Side-chain substitutions in an antibody Fv against molybdopterin synthase

The surface this antibody Fv covers on the molybdopterin synthase catalytic subunit from Chlorobiaceae runs along a helix, continues into the following strand and takes in a neighboring loop. It offers a mixture of charged side chains, nonpolar groups and exposed backbone.

Target sequence: MISAHITIDRIDSWEFDMAASGSLGAELRFNGIVRDMEAGNRIGALHYEHYEGMAEQELRRIAGMAVERFSLEALHCVHRVGSIPVGESAVVVLVRSKHRGESLQALAWFMDELKQVVPIWKVGSSPA

Starting Fv: VH: QITLKESGPTLVKPTQTLTLTCTFSGFELVNIDDGISWIRQPPGKALEWLASINGFDREFYNPSLKSRLTVTKDTSKNQVVLTMTNMDPVDTATYYCARSVDGLLDYWGQGTLVTVSS VL: DIQMTQSPSSLSTSVGDRVTITCRASQDIFAKVAWYQQKPGKAPKLLIYDARSLASGVASRFSGSGSGTDFTFTISSLQPEDVATYFCQQYRKRPYTFGQGTKLEIK

Predicted starting complex, target first:
Amino acid sequence: MISAHITIDRIDSWEFDMAASGSLGAELRFNGIVRDMEAGNRIGALHYEHYEGMAEQELRRIAGMAVERFSLEALHCVHRVGSIPVGESAVVVLVRSKHRGESLQALAWFMDELKQVVPIWKVGSSPA
Amino acid sequence: QITLKESGPTLVKPTQTLTLTCTFSGFELVNIDDGISWIRQPPGKALEWLASINGFDREFYNPSLKSRLTVTKDTSKNQVVLTMTNMDPVDTATYYCARSVDGLLDYWGQGTLVTVSS
Amino acid sequence: DIQMTQSPSSLSTSVGDRVTITCRASQDIFAKVAWYQQKPGKAPKLLIYDARSLASGVASRFSGSGSGTDFTFTISSLQPEDVATYFCQQYRKRPYTFGQGTKLEIK
Repeated sequence: MISAHITIDRIDSWEFDMAASGSLGAELRFNGIVRDMEAGNRIGALHYEHYEGMAEQELRRIAGMAVERFSLEALHCVHRVGSIPVGESAVVVLVRSKHRGESLQALAWFMDELKQVVPIWKVGSSPA
Repeated sequence: QITLKESGPTLVKPTQTLTLTCTFSGFELVNIDDGISWIRQPPGKALEWLASINGFDREFYNPSLKSRLTVTKDTSKNQVVLTMTNMDPVDTATYYCARSVDGLLDYWGQGTLVTVSS
Repeated sequence: DIQMTQSPSSLSTSVGDRVTITCRASQDIFAKVAWYQQKPGKAPKLLIYDARSLASGVASRFSGSGSGTDFTFTISSLQPEDVATYFCQQYRKRPYTFGQGTKLEIK
């Protein structure tokens, strides 16, 4: 099971629509939070753009690859774009698997793939 | 204060294995986003990215050199180690380690020149 | 692999002049380009990241622009201490790759 979303809205408390399952032994939620330092600069917000349509397609594709590669029950993600204040989440990923090893490996792999192939990028920052 | 320093031999014979150590301070290599990258620069030539390792022990290698490279870390010593096998005179270069944030190299070591000669 | 083609390879100009260096990527790299300054015998120093953002402590005479495949690095008024070799680097996709460099000299 996979889902992928892109939004300008705050995602820190994003709830994914998920079925109950008795076979799950692990669920991992990751928040990629905007930090206050970038290349030695103190910042107040990051600004993201994306390639509309393609970014969501690529997110879905790598989510599907993660489910297959790591035998996951689910991977869900949402990425925020626009202006994101320090302390707020830029991305939320939820991974579900039978054992914790699959979820931990999958999250690491998925986040790296996201950065490598998904056309979502920083265009600037605002000062603190 | 963020610092990185390369150490290891400055002269290596052809076919030998090069081992370089990057000792760093002022940051922790404990998360998925922060890494150490190794870069080399032959005299008068362009920079070449070799390998990276992050806080979750994910290793990334330049495909052109992957069969010859190994990168490891020792978090207890704040060290990352690069091993490069089967050295050749064309591998003569200054070798740098740098802090890597998603491929951006924001702090660099001073570099160490490695000469490969018989 | 993404190739970074940098031009010119060398440039000789006068103090106070405007300097422009370009990089072209072989594929769309959005804004994932950095510019480094390297003085003789020294390690590269990060100047510009994400195409246009200045790193901490970098003088405001340095700037960057561009998106997609065509990127420009500018020194608005050349100073004597700016004599160096300048490199672009893409970090959109591994293997991360660099331009061949531009050697900047003063006449």

Numbering is sequential along each chain and follows no antibody convention. All structures and binding outcomes here are computed predictions, not measurements.

In the starting model, the VH loops and CDR-L3 meet the target helix between Ala108 and Gln116. CDR-L1 lies against target Pro119 and Trp121, while the CDR-L2 region reaches target Lys122 and the loop from Glu38 to Asn41. Each candidate is made from, and compared with, the best design so far, called the parent.

VL Ala55Met is predicted to bind more weakly than the starting design. The alanine, in CDR-L2, only grazes target Ala39 and Asn41. Methionine might fill more space there, but it cannot be placed reliably, and its length may disturb the close approach of its VL neighbors Leu54 and Ser56 to the target loop. Alanine stays.

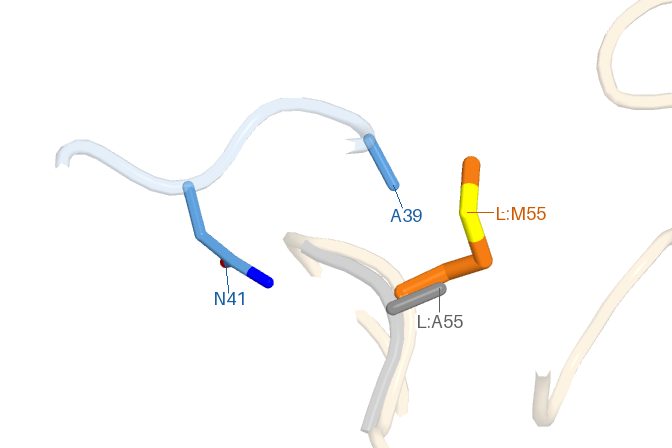
VL Ala55Met beside target Ala39 and Asn41, with the old side chain in gray, the new one in orange and target residues in blue. These views use one predicted model apiece and draw its polar contacts as dashes; the description keeps to bonds found in a majority of the models.

With VL Arg92His, predicted binding is far weaker. This CDR-L3 arginine hydrogen bonds to the backbone of target Gln116 and Val117 and rests against Val117. Histidine, whose position is uncertain in the model, is shorter and mostly neutral, so it probably cannot serve the same backbone carbonyls.

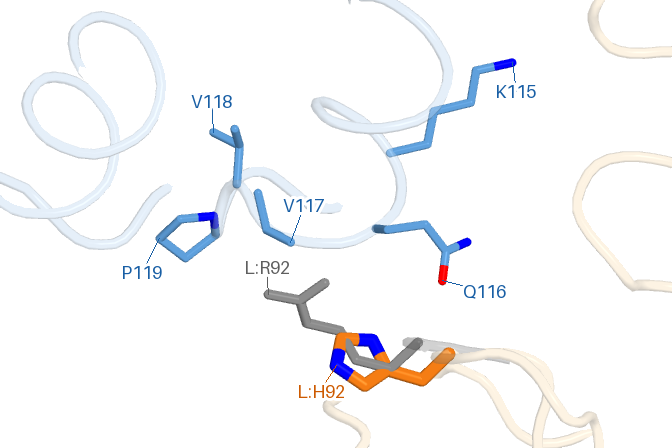
VL Arg92His with the target stretch from Lys115 to Pro119.

VH Asp106Phe, in CDR-H3, is also predicted to bind far more weakly. The aspartate has no consistent contact with the target and the variant has no dependable geometry, so contacts do not explain the result. An effect on loop shape or on VH and VL pairing is possible.

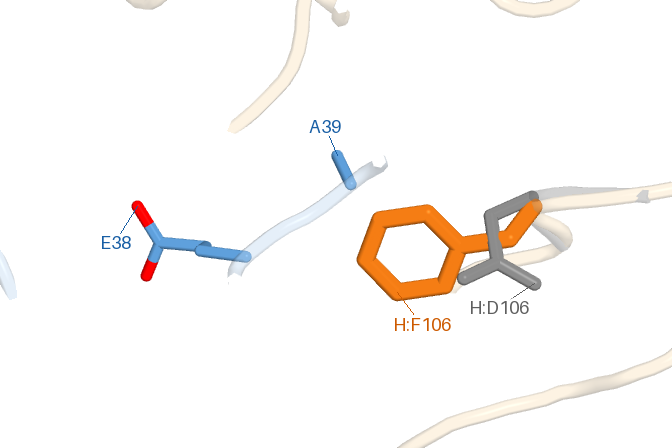
VH Asp106Phe laid onto the parent's pose, near target Glu38 and Ala39.

VL Tyr96Phe weakens predicted binding. In the parent, this CDR-L3 tyrosine hydrogen bonds to target Gln116. The model leaves the phenylalanine's contacts unresolved, but since the substitution keeps the ring and removes only the hydroxyl, loss of that bond is the likeliest cause.

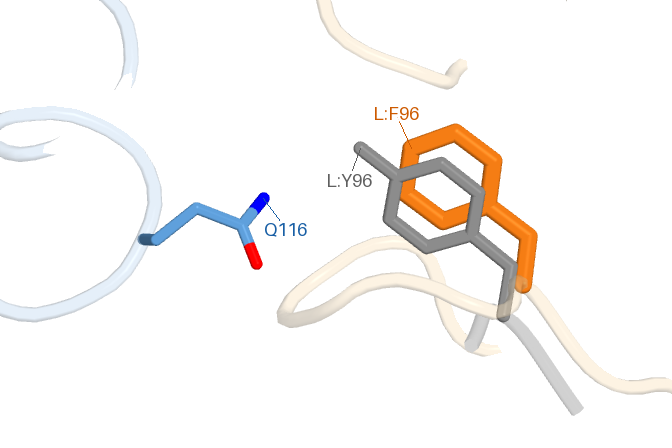
VL Tyr96Phe next to target Gln116.

The candidate carrying VL Tyr49Ala is predicted to bind far more weakly. Although it is a framework residue, the tyrosine hydrogen bonds to target Glu38 and lies against Glu38 and Ala39. A methyl group can supply neither the polar tip nor the broad face, which may be why no clear binding arrangement emerges.

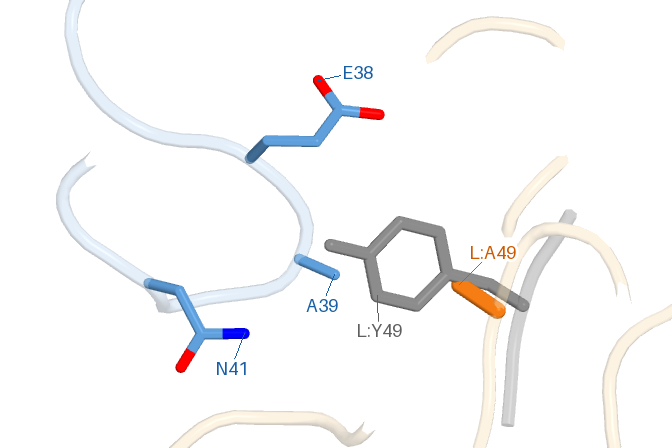
VL Tyr49Ala with target Glu38, Ala39 and Asn41.

For VL Arg94Leu, the prediction is weaker binding. The CDR-L3 arginine forms a salt bridge with target Asp112 and meets Gln116 through packing and a backbone hydrogen bond. Leucine is not reliably positioned, and its neutral, branched side chain seems a poor match for this polar part of the helix.

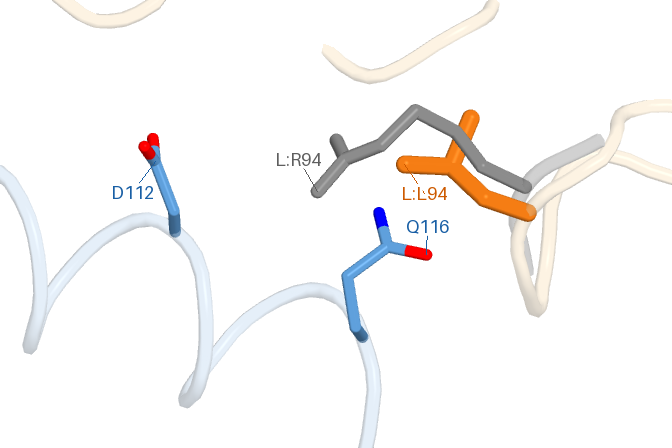
VL Arg94Leu with target Asp112 and Gln116.

VL Arg92Tyr + VL Lys93Tyr is predicted to bind far more weakly. The arginine bonds to the target backbone, whereas the lysine only brushes target Gln116. Neither tyrosine has a well-defined placement. Exchanging flexible, positive side chains for rings probably disrupts the backbone bonds, though this candidate cannot apportion the loss between its substitutions.

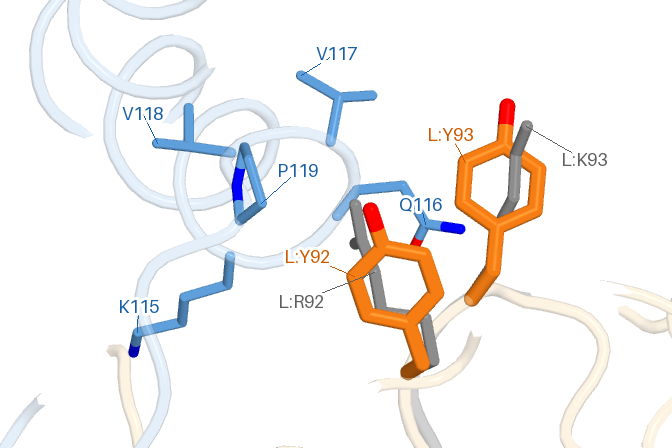
VL Arg92Tyr + VL Lys93Tyr alongside target Lys115 through Pro119.

VL Tyr49Arg gives far weaker predicted binding. Arginine could in principle pair with target Glu38, the tyrosine's hydrogen-bond partner, but the model finds no trustworthy arrangement for it. The inference is that complementary charge cannot stand in for a ring fitted against target Glu38 and Ala39.

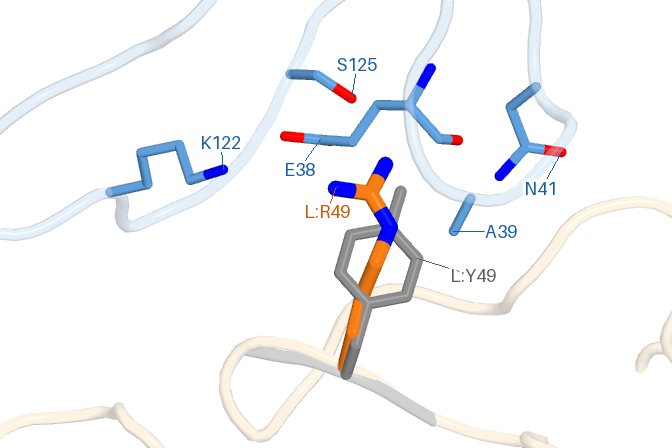
VL Tyr49Arg laid onto the parent's pose, with target Glu38, Ala39, Asn41, Lys122 and Ser125.

VL Arg92Ile is likewise predicted to bind far more weakly. Isoleucine might suit the nonpolar side chain of target Val117, but its own side chain cannot donate the hydrogen bonds that arginine makes to the backbone there. Its contacts remain uncertain, and the result suggests that nonpolar bulk alone is insufficient.

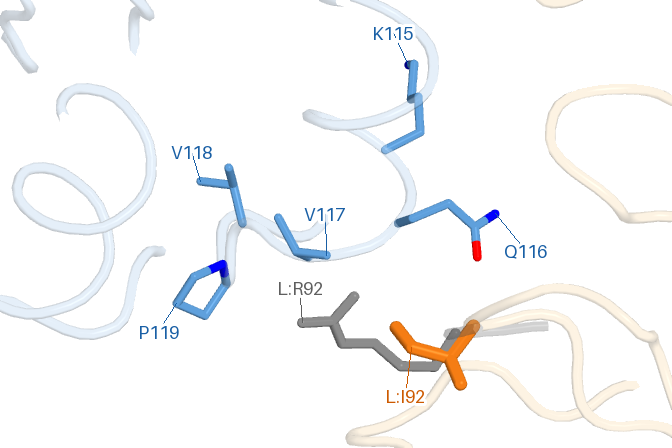
VL Arg92Ile facing target Lys115 through Pro119.

Predicted binding falls steeply with VL Tyr49Thr + VL Ser53Asp, and neither new residue can be located with confidence. Threonine is probably too short to replace the tyrosine at target Glu38 and Ala39. The CDR-L2 serine only skims target Gly124, but aspartate adds negative charge to a loop where VL Asp50 already sits near target Glu38. Either change could contribute.

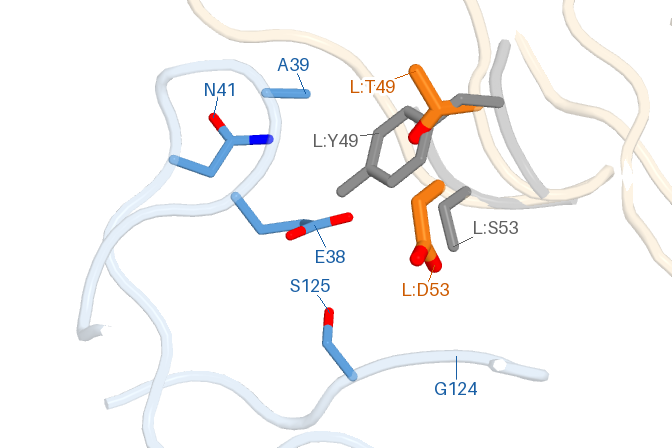
VL Tyr49Thr + VL Ser53Asp with target Glu38, Ala39, Asn41, Gly124 and Ser125.

VH Arg58Leu is predicted to bind far more weakly, leaving the starting design as the parent. From CDR-H2, the arginine lies against target Ala108 and forms a salt bridge with Asp112. Leucine keeps some hydrocarbon surface but has no settled position, plausibly because it lacks both the reach and the charge.

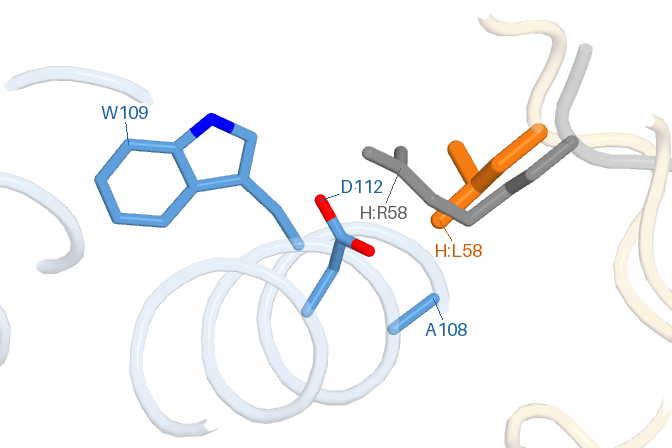
VH Arg58Leu near target Ala108, Trp109 and Asp112.

VH Ile32Phe is predicted to bind far more tightly. The CDR-H1 isoleucine reaches only target Ala108, while phenylalanine keeps that contact and extends to target Phe30, Leu107 and Met111. These residues form a hydrophobic patch where helix meets strand, and the larger, flat ring probably shields more of it from water. This candidate becomes the parent.

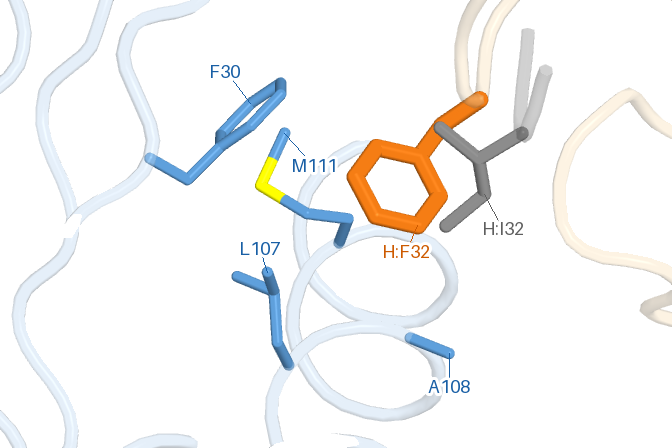
VH Ile32Phe with target Phe30, Leu107, Ala108 and Met111.

Adding VH Val30Lys makes predicted binding far weaker. The CDR-H1 valine has only glancing contact with target Arg35. Lysine would bring a positive charge near that arginine, so repulsion is a reasonable explanation, although the modelled complex is too uncertain to confirm it. Valine is retained.

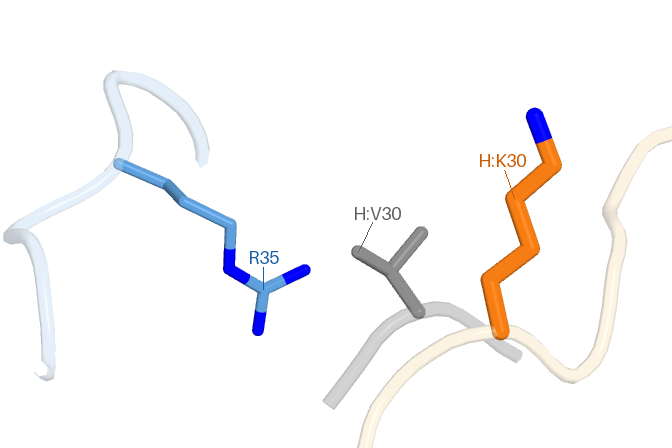
VH Val30Lys beside target Arg35.

VL Arg92Tyr, now without a change at VL Lys93, is predicted to bind far more weakly. In this parent the arginine hydrogen bonds to the backbone of target Gln116, whereas tyrosine makes only marginal contact with Lys115 and Gln116. Elsewhere, VL Phe30 loses its packing against target Pro119, and VL Arg52 loses a hydrogen bond to the backbone of target Val123. Together with histidine and isoleucine, this suggests that arginine's long reach to the backbone helps seat VL as a whole.

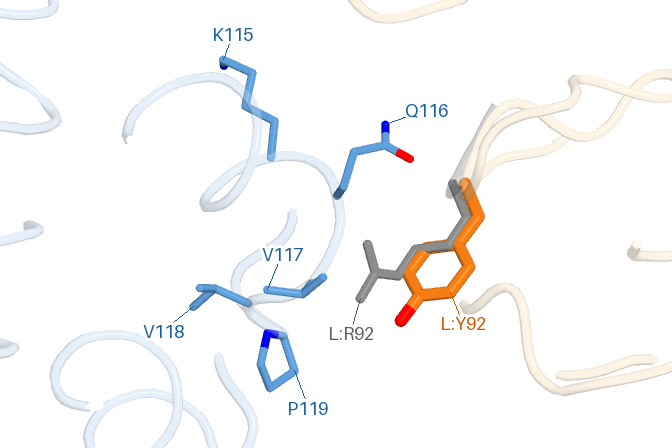
VL Arg92Tyr with target Lys115 through Pro119.

With VL Ala31Met, the Fv is predicted to bind more tightly. The CDR-L1 alanine scarcely reaches target Trp121 and Lys122, while methionine settles against Trp121 and Val123. Its flexible, nonpolar side chain appears well suited to covering the indole ring and the valine on this strand. The substitution joins VH Phe32 in the new parent.

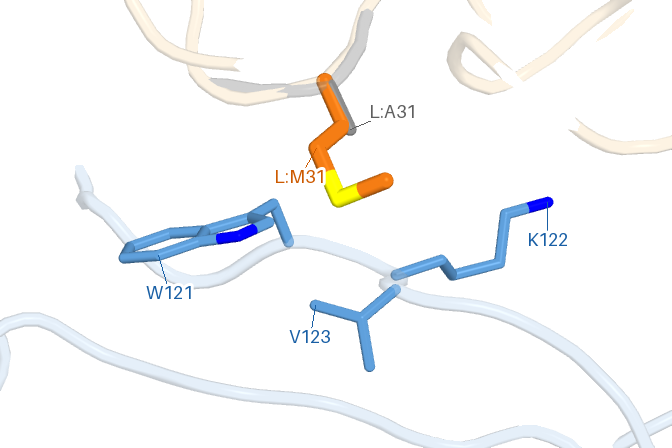
VL Ala31Met with target Trp121, Lys122 and Val123.

VH Phe56Trp + VH Val101Asp tightens predicted binding. In CDR-H2, the phenylalanine has no persistent target contact, but tryptophan covers target Phe30, Leu107, Ala108 and Met111. VH Phe32 gives up target Leu107 and Ala108 and gains Lys115, so the rings now share the hydrophobic patch. VL Lys32 also comes to rest on target Trp121. At VH position 101, in CDR-H3, neither valine nor aspartate engages the target consistently. The visible new packing involves the tryptophan, but neither substitution is tested alone, so the gain belongs to the pair and both are carried forward.

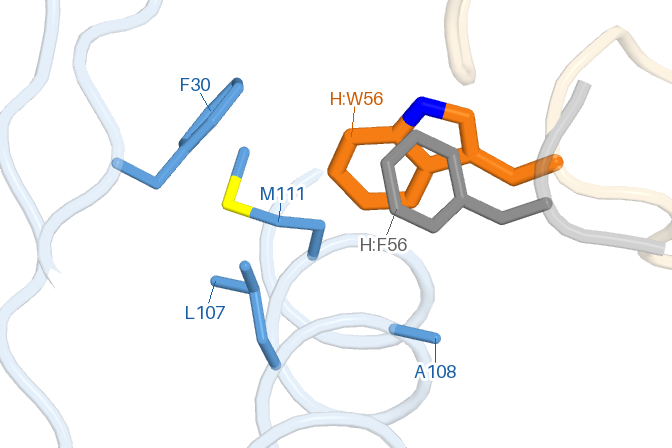
VH Phe56Trp with target Phe30, Leu107, Ala108 and Met111.

VH Asp102Gly + VL Arg94Asn is predicted to bind far more weakly and is not kept. The CDR-H3 aspartate lies against target Lys115 and forms a salt bridge with it, while the arginine in this parent has packing and a backbone hydrogen bond with target Gln116. The variant's contacts cannot be assigned. Glycine removes the charge and may loosen the loop, and asparagine offers less surface than arginine, but their separate costs are unknown.

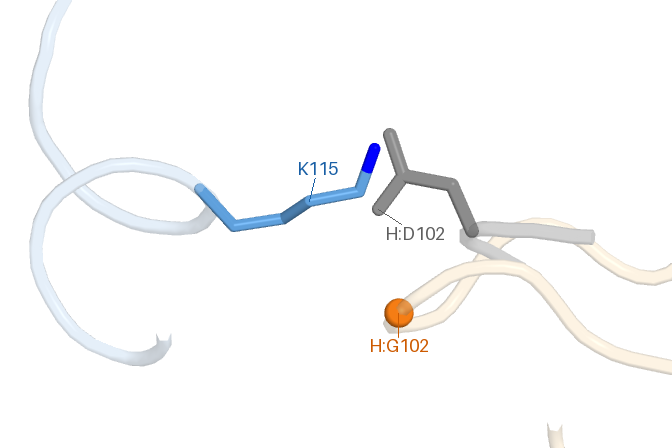
VH Asp102Gly beside target Lys115.

The best design overall carries VH Ile32Phe + VH Phe56Trp + VH Val101Asp + VL Ala31Met. It is predicted to bind far more tightly than the starting Fv, and its interface is modelled with confidence.

Final Fv: VH: QITLKESGPTLVKPTQTLTLTCTFSGFELVNFDDGISWIRQPPGKALEWLASINGWDREFYNPSLKSRLTVTKDTSKNQVVLTMTNMDPVDTATYYCARSDDGLLDYWGQGTLVTVSS VL: DIQMTQSPSSLSTSVGDRVTITCRASQDIFMKVAWYQQKPGKAPKLLIYDARSLASGVASRFSGSGSGTDFTFTISSLQPEDVATYFCQQYRKRPYTFGQGTKLEIK

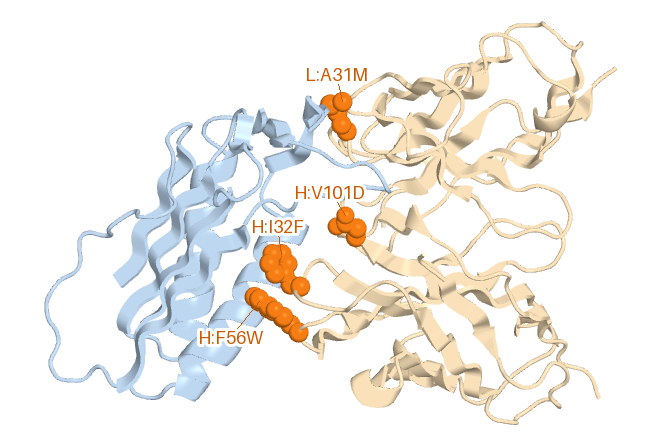
The whole final complex, with the target in pale blue, the Fv in pale orange and the side chains that differ from the start as orange spheres.

On this target, the predictions favor large nonpolar side chains where there is hydrophobic surface to cover. Aromatic rings at VH 32 and VH 56 share target Phe30, Leu107, Ala108 and Met111, although the evidence for VH Trp56 comes only in company with VH Asp101. On the strand, VL Met31 covers target Trp121 and Val123, next to VL Phe30 on Pro119 and Trp121.

Around these patches, the predictions favor keeping polar partners with the charge and reach to match. VH Arg58 pairs with target Asp112, and VH Asp33 and Asp102 pair with target Lys115. VL Arg92 bonds to the backbone of target Gln116 and Val117, and VL Tyr49 presents a ring and a hydroxyl to the target's Glu38 loop. VL Arg94 and Tyr96 are also preferred to the replacements tried, even though the former's salt bridge and the latter's hydrogen bond are absent from the final model.

The changes to avoid, by these predictions, are replacing VL Tyr49 or Arg92, trading salt-bridging arginines for leucine, and placing lysine at VH 30 near target Arg35. Added bulk is disfavored at VL 55 and VH 106, so a position with little target contact is not necessarily free to change.